The target is a ferredoxin from Actinomycetota.

Target sequence: MTYVIGKECVDVVEKSCMQECPVDCIYEGARSMYINPDECVDCGACKLACRVEAIYWEGDLPEDELAHLADNAAFFEQVLPGRDAPLGTPGGASTVGRIGVDTPMVAGMPANESSNHRPENR

Starting minibinder sequence: NFLKGYKSFTYKDFLKEIKKYYRSGRLRELLSKENYEEMKSYFKKHMSKELYKYFIRVFKKMKKKLNQ

Here is the predicted structure of the unmutated complex.
Amino acid sequence: MTYVIGKECVDVVEKSCMQECPVDCIYEGARSMYINPDECVDCGACKLACRVEAIYWEGDLPEDELAHLADNAAFFEQVLPGRDAPLGTPGGASTVGRIGVDTPMVAGMPANESSNHRPENR
Amino acid sequence: NFLKGYKSFTYKDFLKEIKKYYRSGRLRELLSKENYEEMKSYFKKHMSKELYKYFIRVFKKMKKKLNQ
């Protein structure tokens, strides 16, 4: 099982999740964040930290977020635009820094839909 | 005794301890054999079977990751 970053993160990229992951398995693309399912230890710290509630345990993933399960994995398993090889299992987001590119699915998502999605306000 | 300061210890408390120890570079200390056995016994006694099994899986995966 793993945790999945869904559509609510797109164009928000709040990043509290990255700071809370005890195995450093959450990576920054351009428009979203991606959890490496082979590195994830299922602790749930990222879900508790995310202020926009974009992170789901795989077993609780809403039907309209199912595509993000495969897409979070694809970020690491497929050759991303502008790269020569898959990221695979880098062993820590801090060792590789910002990836700066998204999967084709996320890159193709409408920008204005996510930019109007604000978390619990102050 | 790691749990000495807790009146009750929940899975959320476990996650807060993970955060605390990780941010200070001491996560390996939190995951000691002594702390594991203490937390394991507590969760076995006080939590649902499902949450106890979940804790065991998470702890072991995290310990394995740190020892690589």

All structures and outcomes here were computed, and none was measured in a lab.

## Round 1: Lys65 to Leu

Swapping Lys65 to Leu in the binder's fourth helix left computed binding about the same. The lysine had only grazed target Glu39, and the leucine found no lasting partner, with the binder docked differently. The starting design remained the reference, the best design so far and the base for the next swap.

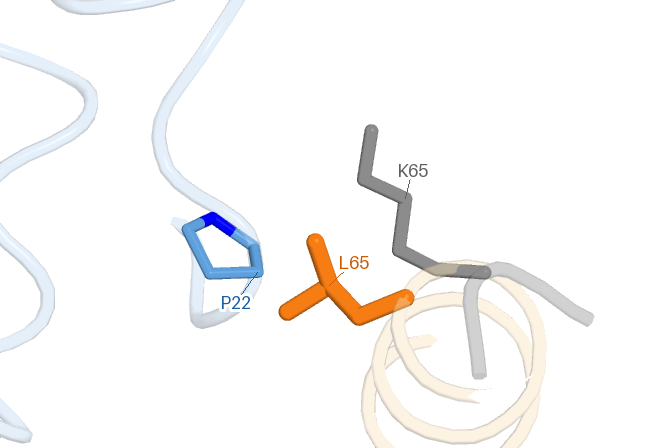
Lys65 to Leu with target Pro22, the old binder overlaid on the new pose, showing the old side chain in gray, the new in orange and the target in blue. The close-ups each come from a single predicted structure, whose polar contacts are dashed; the text goes by what most predictions agree on, which may be fewer bonds.

## Round 2: Leu15 to Ile

Leu15 to Ile, in the binder's first helix, sent computed binding up. Leucine had rested against target Cys43 and Ala45, whereas isoleucine lay against Cys43 and Pro22. The two are equal in size, so branching closer to the backbone probably suited this nonpolar patch. This variant became the reference.

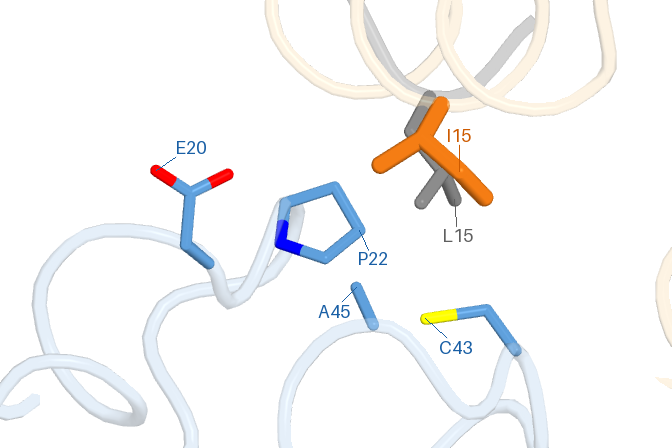
Leu15 to Ile near target Glu20, Pro22, Cys43 and Ala45, with the old binder overlaid on the new pose.

## Round 3: Tyr54 to Met, Lys65 to Leu

With Tyr54 to Met and Lys65 to Leu together in the fourth helix, computed binding went up sharply. Binder Tyr54 had no stable contact in the reference, and methionine just brushed target Cys43. Binder Lys65 had hydrogen-bonded to the target's Asp38 backbone and leaned on Glu39 and Val41; leucine lay against Val23 and Glu39.

Nonpolar side chains may suit these spots, but neither swap was isolated here, and Leu65 alone had made little difference to the starting design. Both were carried forward.

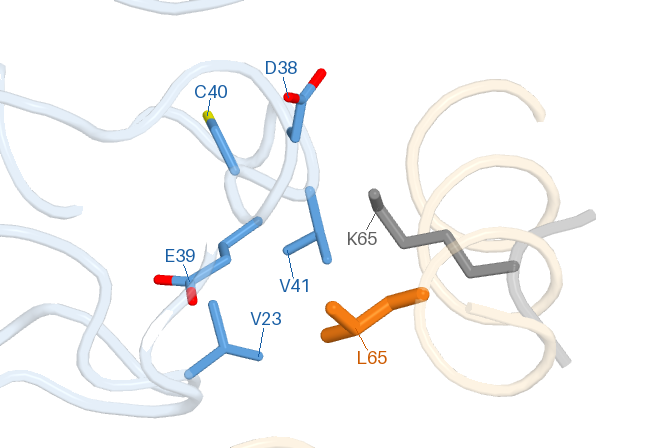
Lys65 to Leu among target Val23, Asp38, Glu39 and Val41.

## Round 4: Tyr22 to Arg, Met54 to Gln

Pairing Tyr22 to Arg with Met54 to Gln drove computed binding far down. Tyr22, in the binder's first helix, had covered target Val23 and hydrogen-bonded to the backbones of Val23 and Gly91. The variant docked differently, with arginine against target Val41 and Cys43 and bonded to the Val41 backbone. The glutamine hydrogen-bonded to target Asp24 and Ser94. These new bonds apparently did not make up for the lost arrangement, and both swaps were dropped.

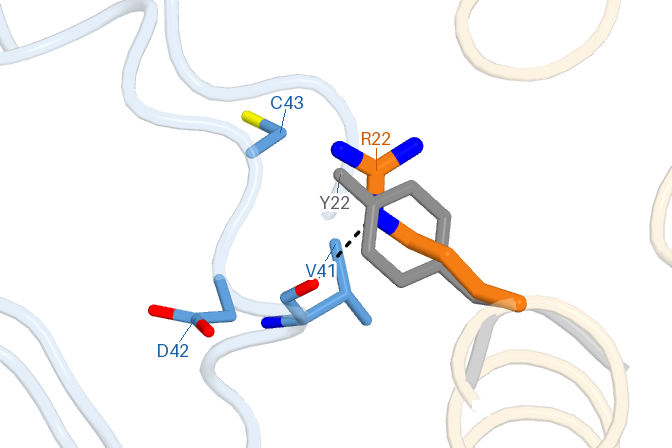
Tyr22 to Arg near target Val41, Asp42 and Cys43, with the old binder superposed on the new pose.

## Round 5: Lys19 to Gln

After Lys19 to Gln in the first helix, computed binding held about level. Both side chains hydrogen-bonded to the backbone of target Gln19 and touched target Pro22, which suggests that the positive charge mattered little. The reference kept its lysine.

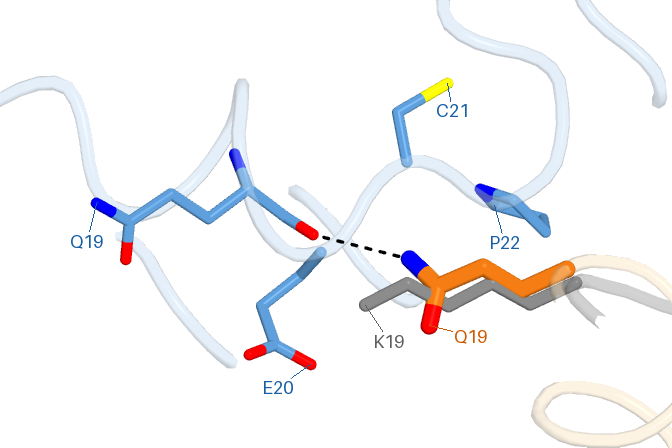
Binder Lys19 to Gln beside target Gln19, Glu20, Cys21 and Pro22.

## Round 6: Tyr22 to Gln, Arg23 to His

The neighboring swaps Tyr22 to Gln and Arg23 to His took computed binding steeply down and were discarded. The variant could not be placed reliably, so its contacts are unknown. Binder Arg23 had only skimmed target Gln19, making the more engaged tyrosine the likelier loss, though the pair could not establish that.

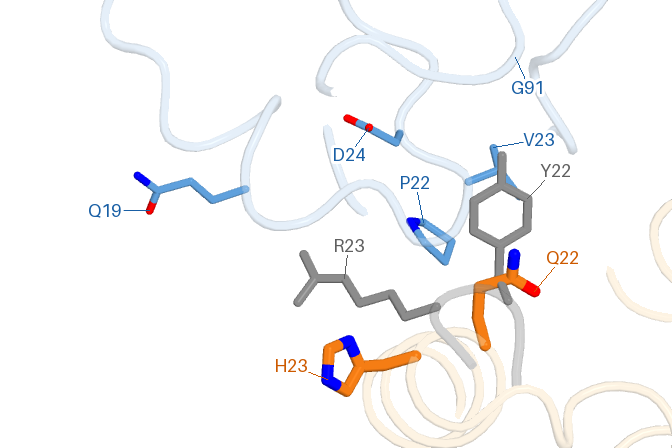
Tyr22 to Gln and Arg23 to His with target Gln19, Pro22, Val23 and Gly91.

## Round 7: Tyr22 to Phe, Val58 to Ser

When Tyr22 to Phe was combined with Val58 to Ser, computed binding went a long way down, and the reference stood. No trustworthy docking emerged. Phenylalanine lacks the hydroxyl that tyrosine had offered the target backbone, while serine removed fourth-helix nonpolar bulk that had sat against target Val41 and Cys43. This round alone could not divide the blame.

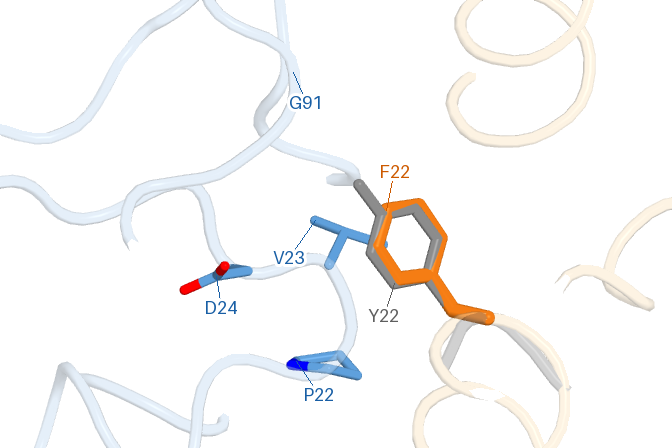
Tyr22 to Phe near target Pro22, Val23 and Gly91, with the variant overlaid on the earlier pose.

## Round 8: Leu65 to Phe

Leu65 to Phe brought computed binding down heavily. Leucine had touched both Val23 and Glu39 on the target, but phenylalanine kept only Glu39. The larger, rigid ring probably could not settle against Val23, so shape seemed to count as well as hydrophobicity. Leucine stayed.

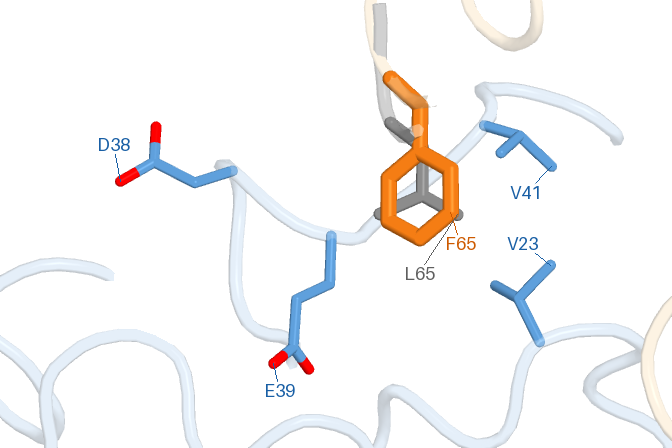
Leu65 to Phe among target Val23, Asp38, Glu39 and Val41.

## Round 9: Arg57 to Val

On swapping Arg57 to Val in the binder's fourth helix, computed binding went far down. The arginine had formed a salt bridge with target Asp42, while the short, uncharged valine made no persistent contact. Lost reach and charge beside an acidic stretch of the target are the likely explanation, and arginine was retained.

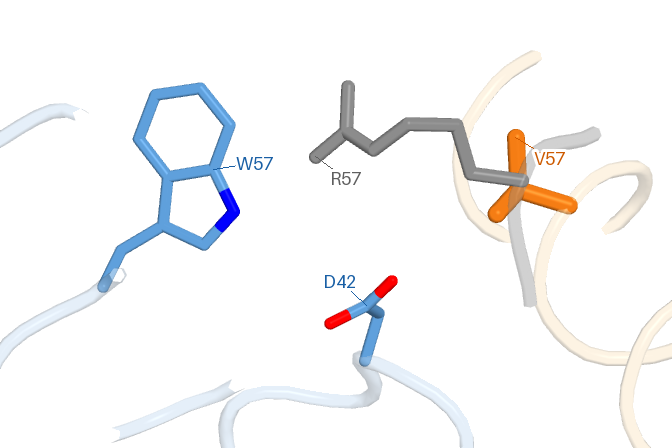
Binder Arg57 to Val beside target Asp42 and Trp57.

## Round 10: Tyr22 to Met

Tyr22 to Met, made alone, sent computed binding sharply down and was not kept. With the tyrosine's contacts to target Val23 and Gly91 removed, the binder had no dependable placement. A flexible nonpolar chain apparently could not replace the ring and its hydroxyl, in line with the earlier losses involving this position.

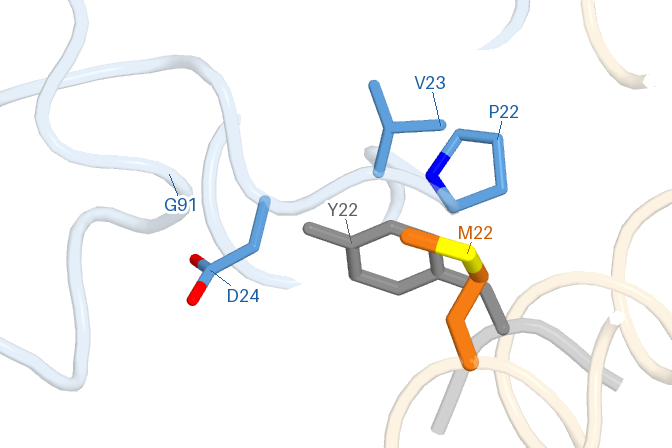
Tyr22 to Met with target Pro22, Val23, Asp24 and Gly91.

## Round 11: Arg23 to Gln, Gln68 to Leu

Arg23 to Gln in the first helix came with Gln68 to Leu at the binder's C-terminus, and computed binding went up. The arginine's glancing touch on target Gln19 disappeared, as did the hydrogen bond from binder Gln68 to the backbone of target Asp38. Neither new residue held a contact, so the contacts do not explain the gain. Both swaps entered the reference.

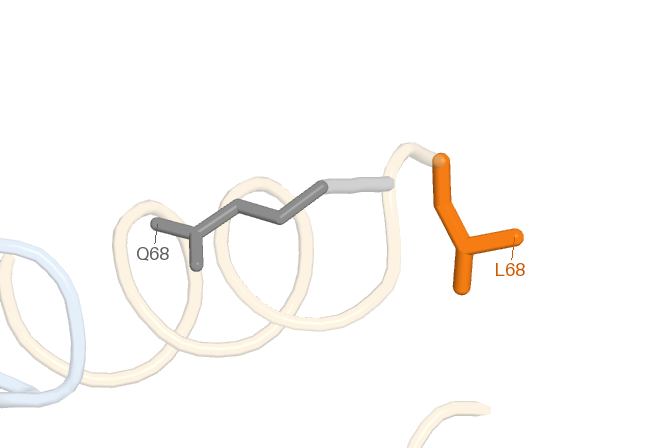
Gln68 to Leu, with the old binder overlaid on the new pose and no target residue near enough to draw.

## Round 12: Val58 to Ser

With Val58 to Ser on its own, computed binding went up, giving a new reference. Valine had rested on target Val41 and Cys43; serine stayed against Cys43 and hydrogen-bonded to the Val41 backbone. Elsewhere, binder Tyr11 gained packing against target Cys43 and Leu48, and binder Ile15 reached target Ala45, while binder Lys19 and Tyr22 lost their hydrogen bonds to the target backbone.

The smaller side chain may have let the binder settle more closely around target Cys43. The result also points toward Tyr22 to Phe as the trouble in round 7, although the background differed and the tyrosine's hydrogen bonds were dispensable here.

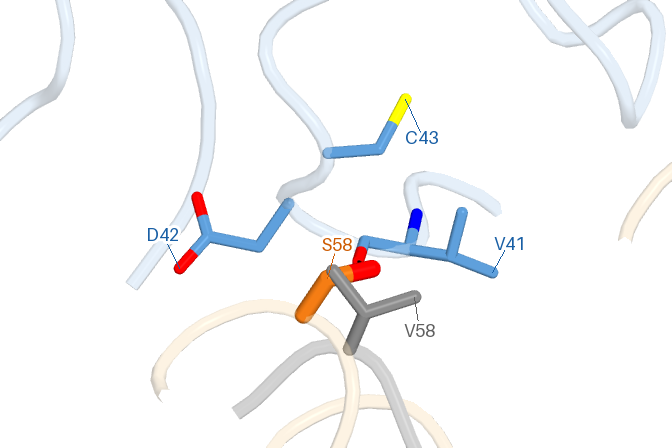
Val58 to Ser beside target Val41, Asp42 and Cys43.

## Round 13: Lys19 to Trp

Lys19 to Trp left computed binding essentially unchanged. Like the lysine, tryptophan simply lay against target Pro22, and its large ring found no further partner. Together with round 5, this suggested a tolerant position, and the reference was left as it was.

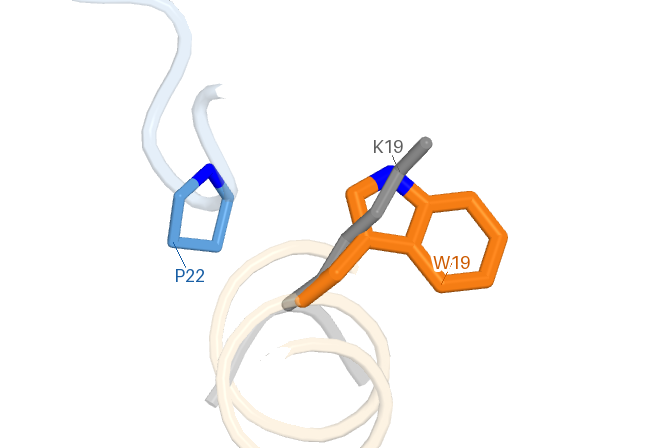
Lys19 to Trp next to target Pro22.

## Round 14: Ser58 to Val, Leu65 to Arg

Swapping Ser58 to Val along with Leu65 to Arg moved computed binding down. Valine still touched target Cys43 but lost the bond to the Val41 backbone. Binder Leu65 had by now been resting on target Val41, whereas arginine lay along Val23 and Glu39 and bonded to the Glu39 backbone.

The wider changes of round 12 reversed too: binder Tyr11 and Ile15 lost their added packing, and Lys19 and Tyr22 regained their hydrogen bonds. Removing the serine could therefore account for the decline, leaving the arginine's effect uncertain. Neither swap was kept.

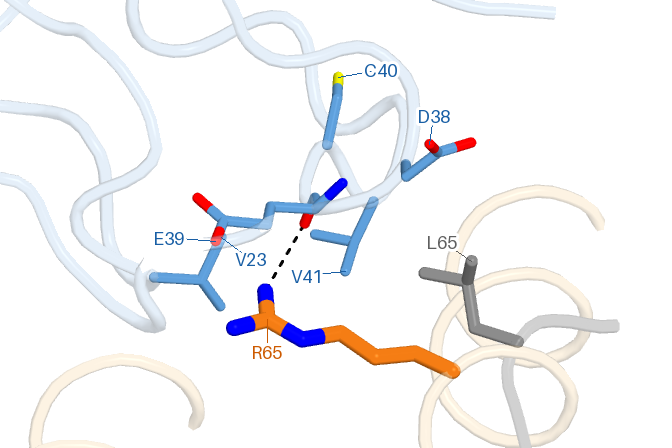
Leu65 to Arg among target Val23, Asp38, Glu39 and Val41.

## Round 15: Tyr22 to Gln, Lys61 to Leu

Tyr22 to Gln together with Lys61 to Leu pushed computed binding far down, and both were rejected. Glutamine still touched target Val23. In the fourth helix, leucine preserved the packing against target Val41 and Asp42 but could not make the lysine's hydrogen bonds to the backbones of target Met1, Pro37 and Cys40. Binder Leu65 also came off target Val41. Losing those bonds was plausibly costly, but replacing Tyr22 had accompanied large losses before, so either swap could be responsible.

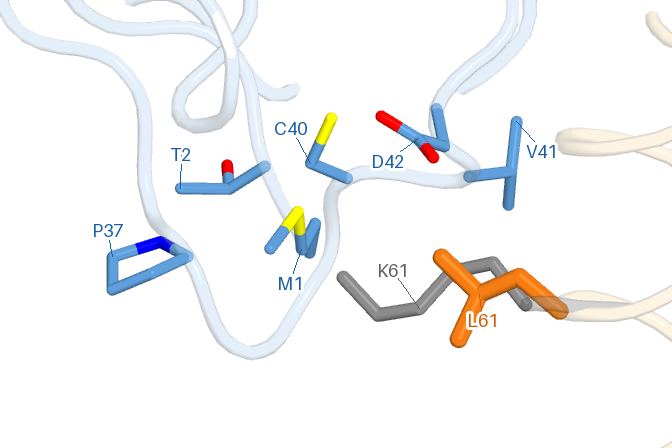
Lys61 to Leu with target Met1, Pro37, Cys40, Val41 and Asp42.

## Round 16: Tyr11 to Phe, Ile15 to Glu

After the first-helix swaps Tyr11 to Phe and Ile15 to Glu, computed binding went steeply down. Phenylalanine stayed against target Cys43 and Leu48 but lacked the hydrogen bond to the Cys43 backbone. Glutamate kept target Ala45, lost Pro22 and Cys43, and put a negative charge near target Glu20. A new salt bridge from binder Lys12 to that same Glu20 did not rescue the variant. Repulsion, poorer packing and the missing hydroxyl may all have contributed, and the reference stood.

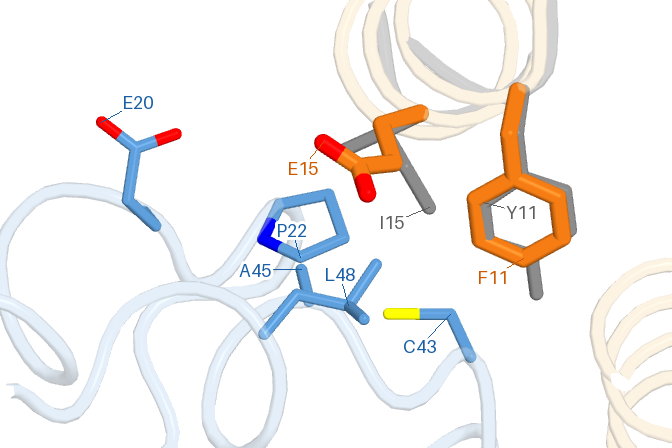
Ile15 to Glu and Tyr11 to Phe with target Glu20, Pro22, Cys43, Ala45 and Leu48.

## Round 17: Tyr11 to Arg

Tyr11 to Arg took computed binding down by a wide margin. The arginine left the tyrosine's site on target Cys43 and Leu48 for a salt bridge with Glu39, hydrogen bonds to the Val23 and Asp24 backbones, and contact with Gly91 and Gly92. The binder shifted, pulling its Met54 off target Gly44 and Leu48 and its Ser58 off target Cys43. The tyrosine, which was retained, probably helped to seat both helices.

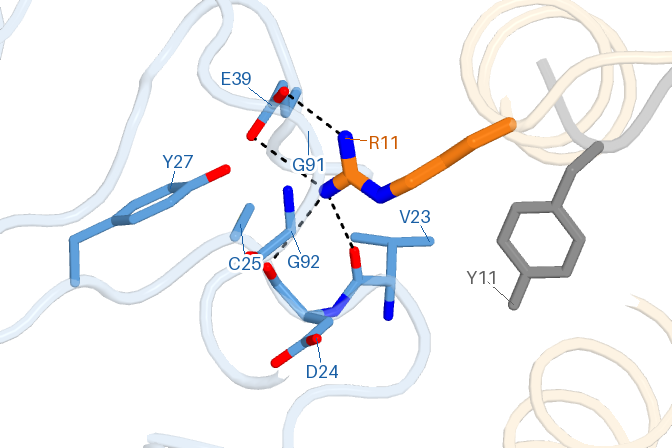
Tyr11 to Arg near target Val23, Asp24, Glu39, Gly91 and Gly92, with the old binder superposed on the new pose.

## Round 18: Lys61 to Arg

With Lys61 to Arg, computed binding stayed about where it was. Arginine kept the bonds to the target's Pro37 and Cys40 backbones and the packing against Val41 and Asp42. The bond to target Met1 went, as did the contact of binder Leu65 with target Val41. Either long, positive hydrogen-bond donor seemed adequate, and the reference kept lysine.

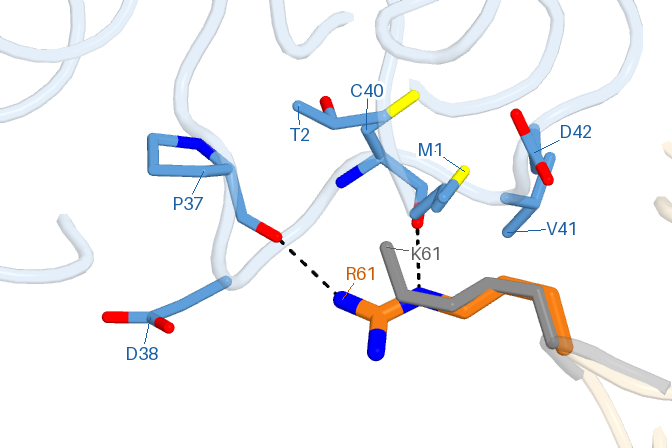
Lys61 to Arg among target Met1, Pro37, Cys40, Val41 and Asp42.

## The overall best design

The best design was the reference from round 12, with computed binding far above the start and a confidently predicted interface. It carried Leu15 to Ile, Arg23 to Gln, Tyr54 to Met, Val58 to Ser, Lys65 to Leu and Gln68 to Leu.

Final sequence: NFLKGYKSFTYKDFIKEIKKYYQSGRLRELLSKENYEEMKSYFKKHMSKELYKMFIRSFKKMKKLLNL

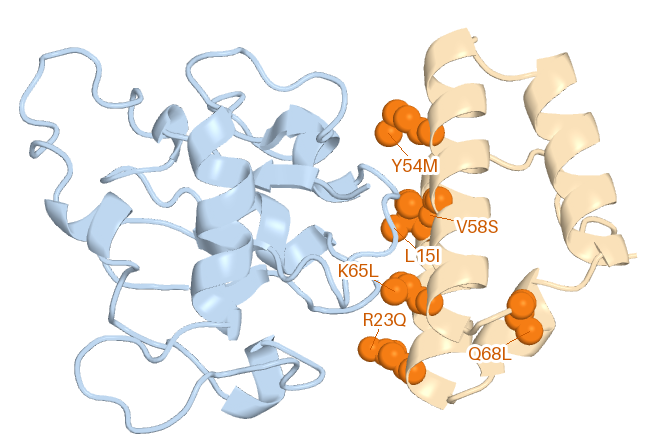
The whole final complex, with the target pale blue, the binder pale orange and side chains that differ from the start as orange spheres.

## What this target wants

The predictions favored two helices covering the target's nonpolar surface at Pro22, Val23 and Val41 through Leu48, with hydrogen bonds to its exposed backbone. On the binder's first helix, that meant tyrosine at 11 to engage target Cys43 and Leu48, a branched isoleucine at 15, and tyrosine at 22 against target Val23. Binder Ile18 also touched target Pro22 but was never varied, while position 19 accepted lysine, glutamine or tryptophan.

On the fourth helix, they favored arginine at 57, which paired with target Asp42 earlier and lay against target Trp57 in the final design. They also preferred a small hydrogen-bonding serine at 58 and lysine or arginine at 61 to reach the target backbone. Binder Met54, Met62 and Leu65 supplied nonpolar packing, although Met54 and Leu65 improved computed binding as a pair and Met62 went untested.

The predictions argued against replacing binder Tyr22, and against arginine at 11, valine at 57 or phenylalanine at 65. Glutamate at 15, glutamine at 54 and leucine at 61 were suspect too, though seen only in paired swaps. Extra polar contacts did not raise computed binding when they came with the binder slipping from its seat around target Cys43.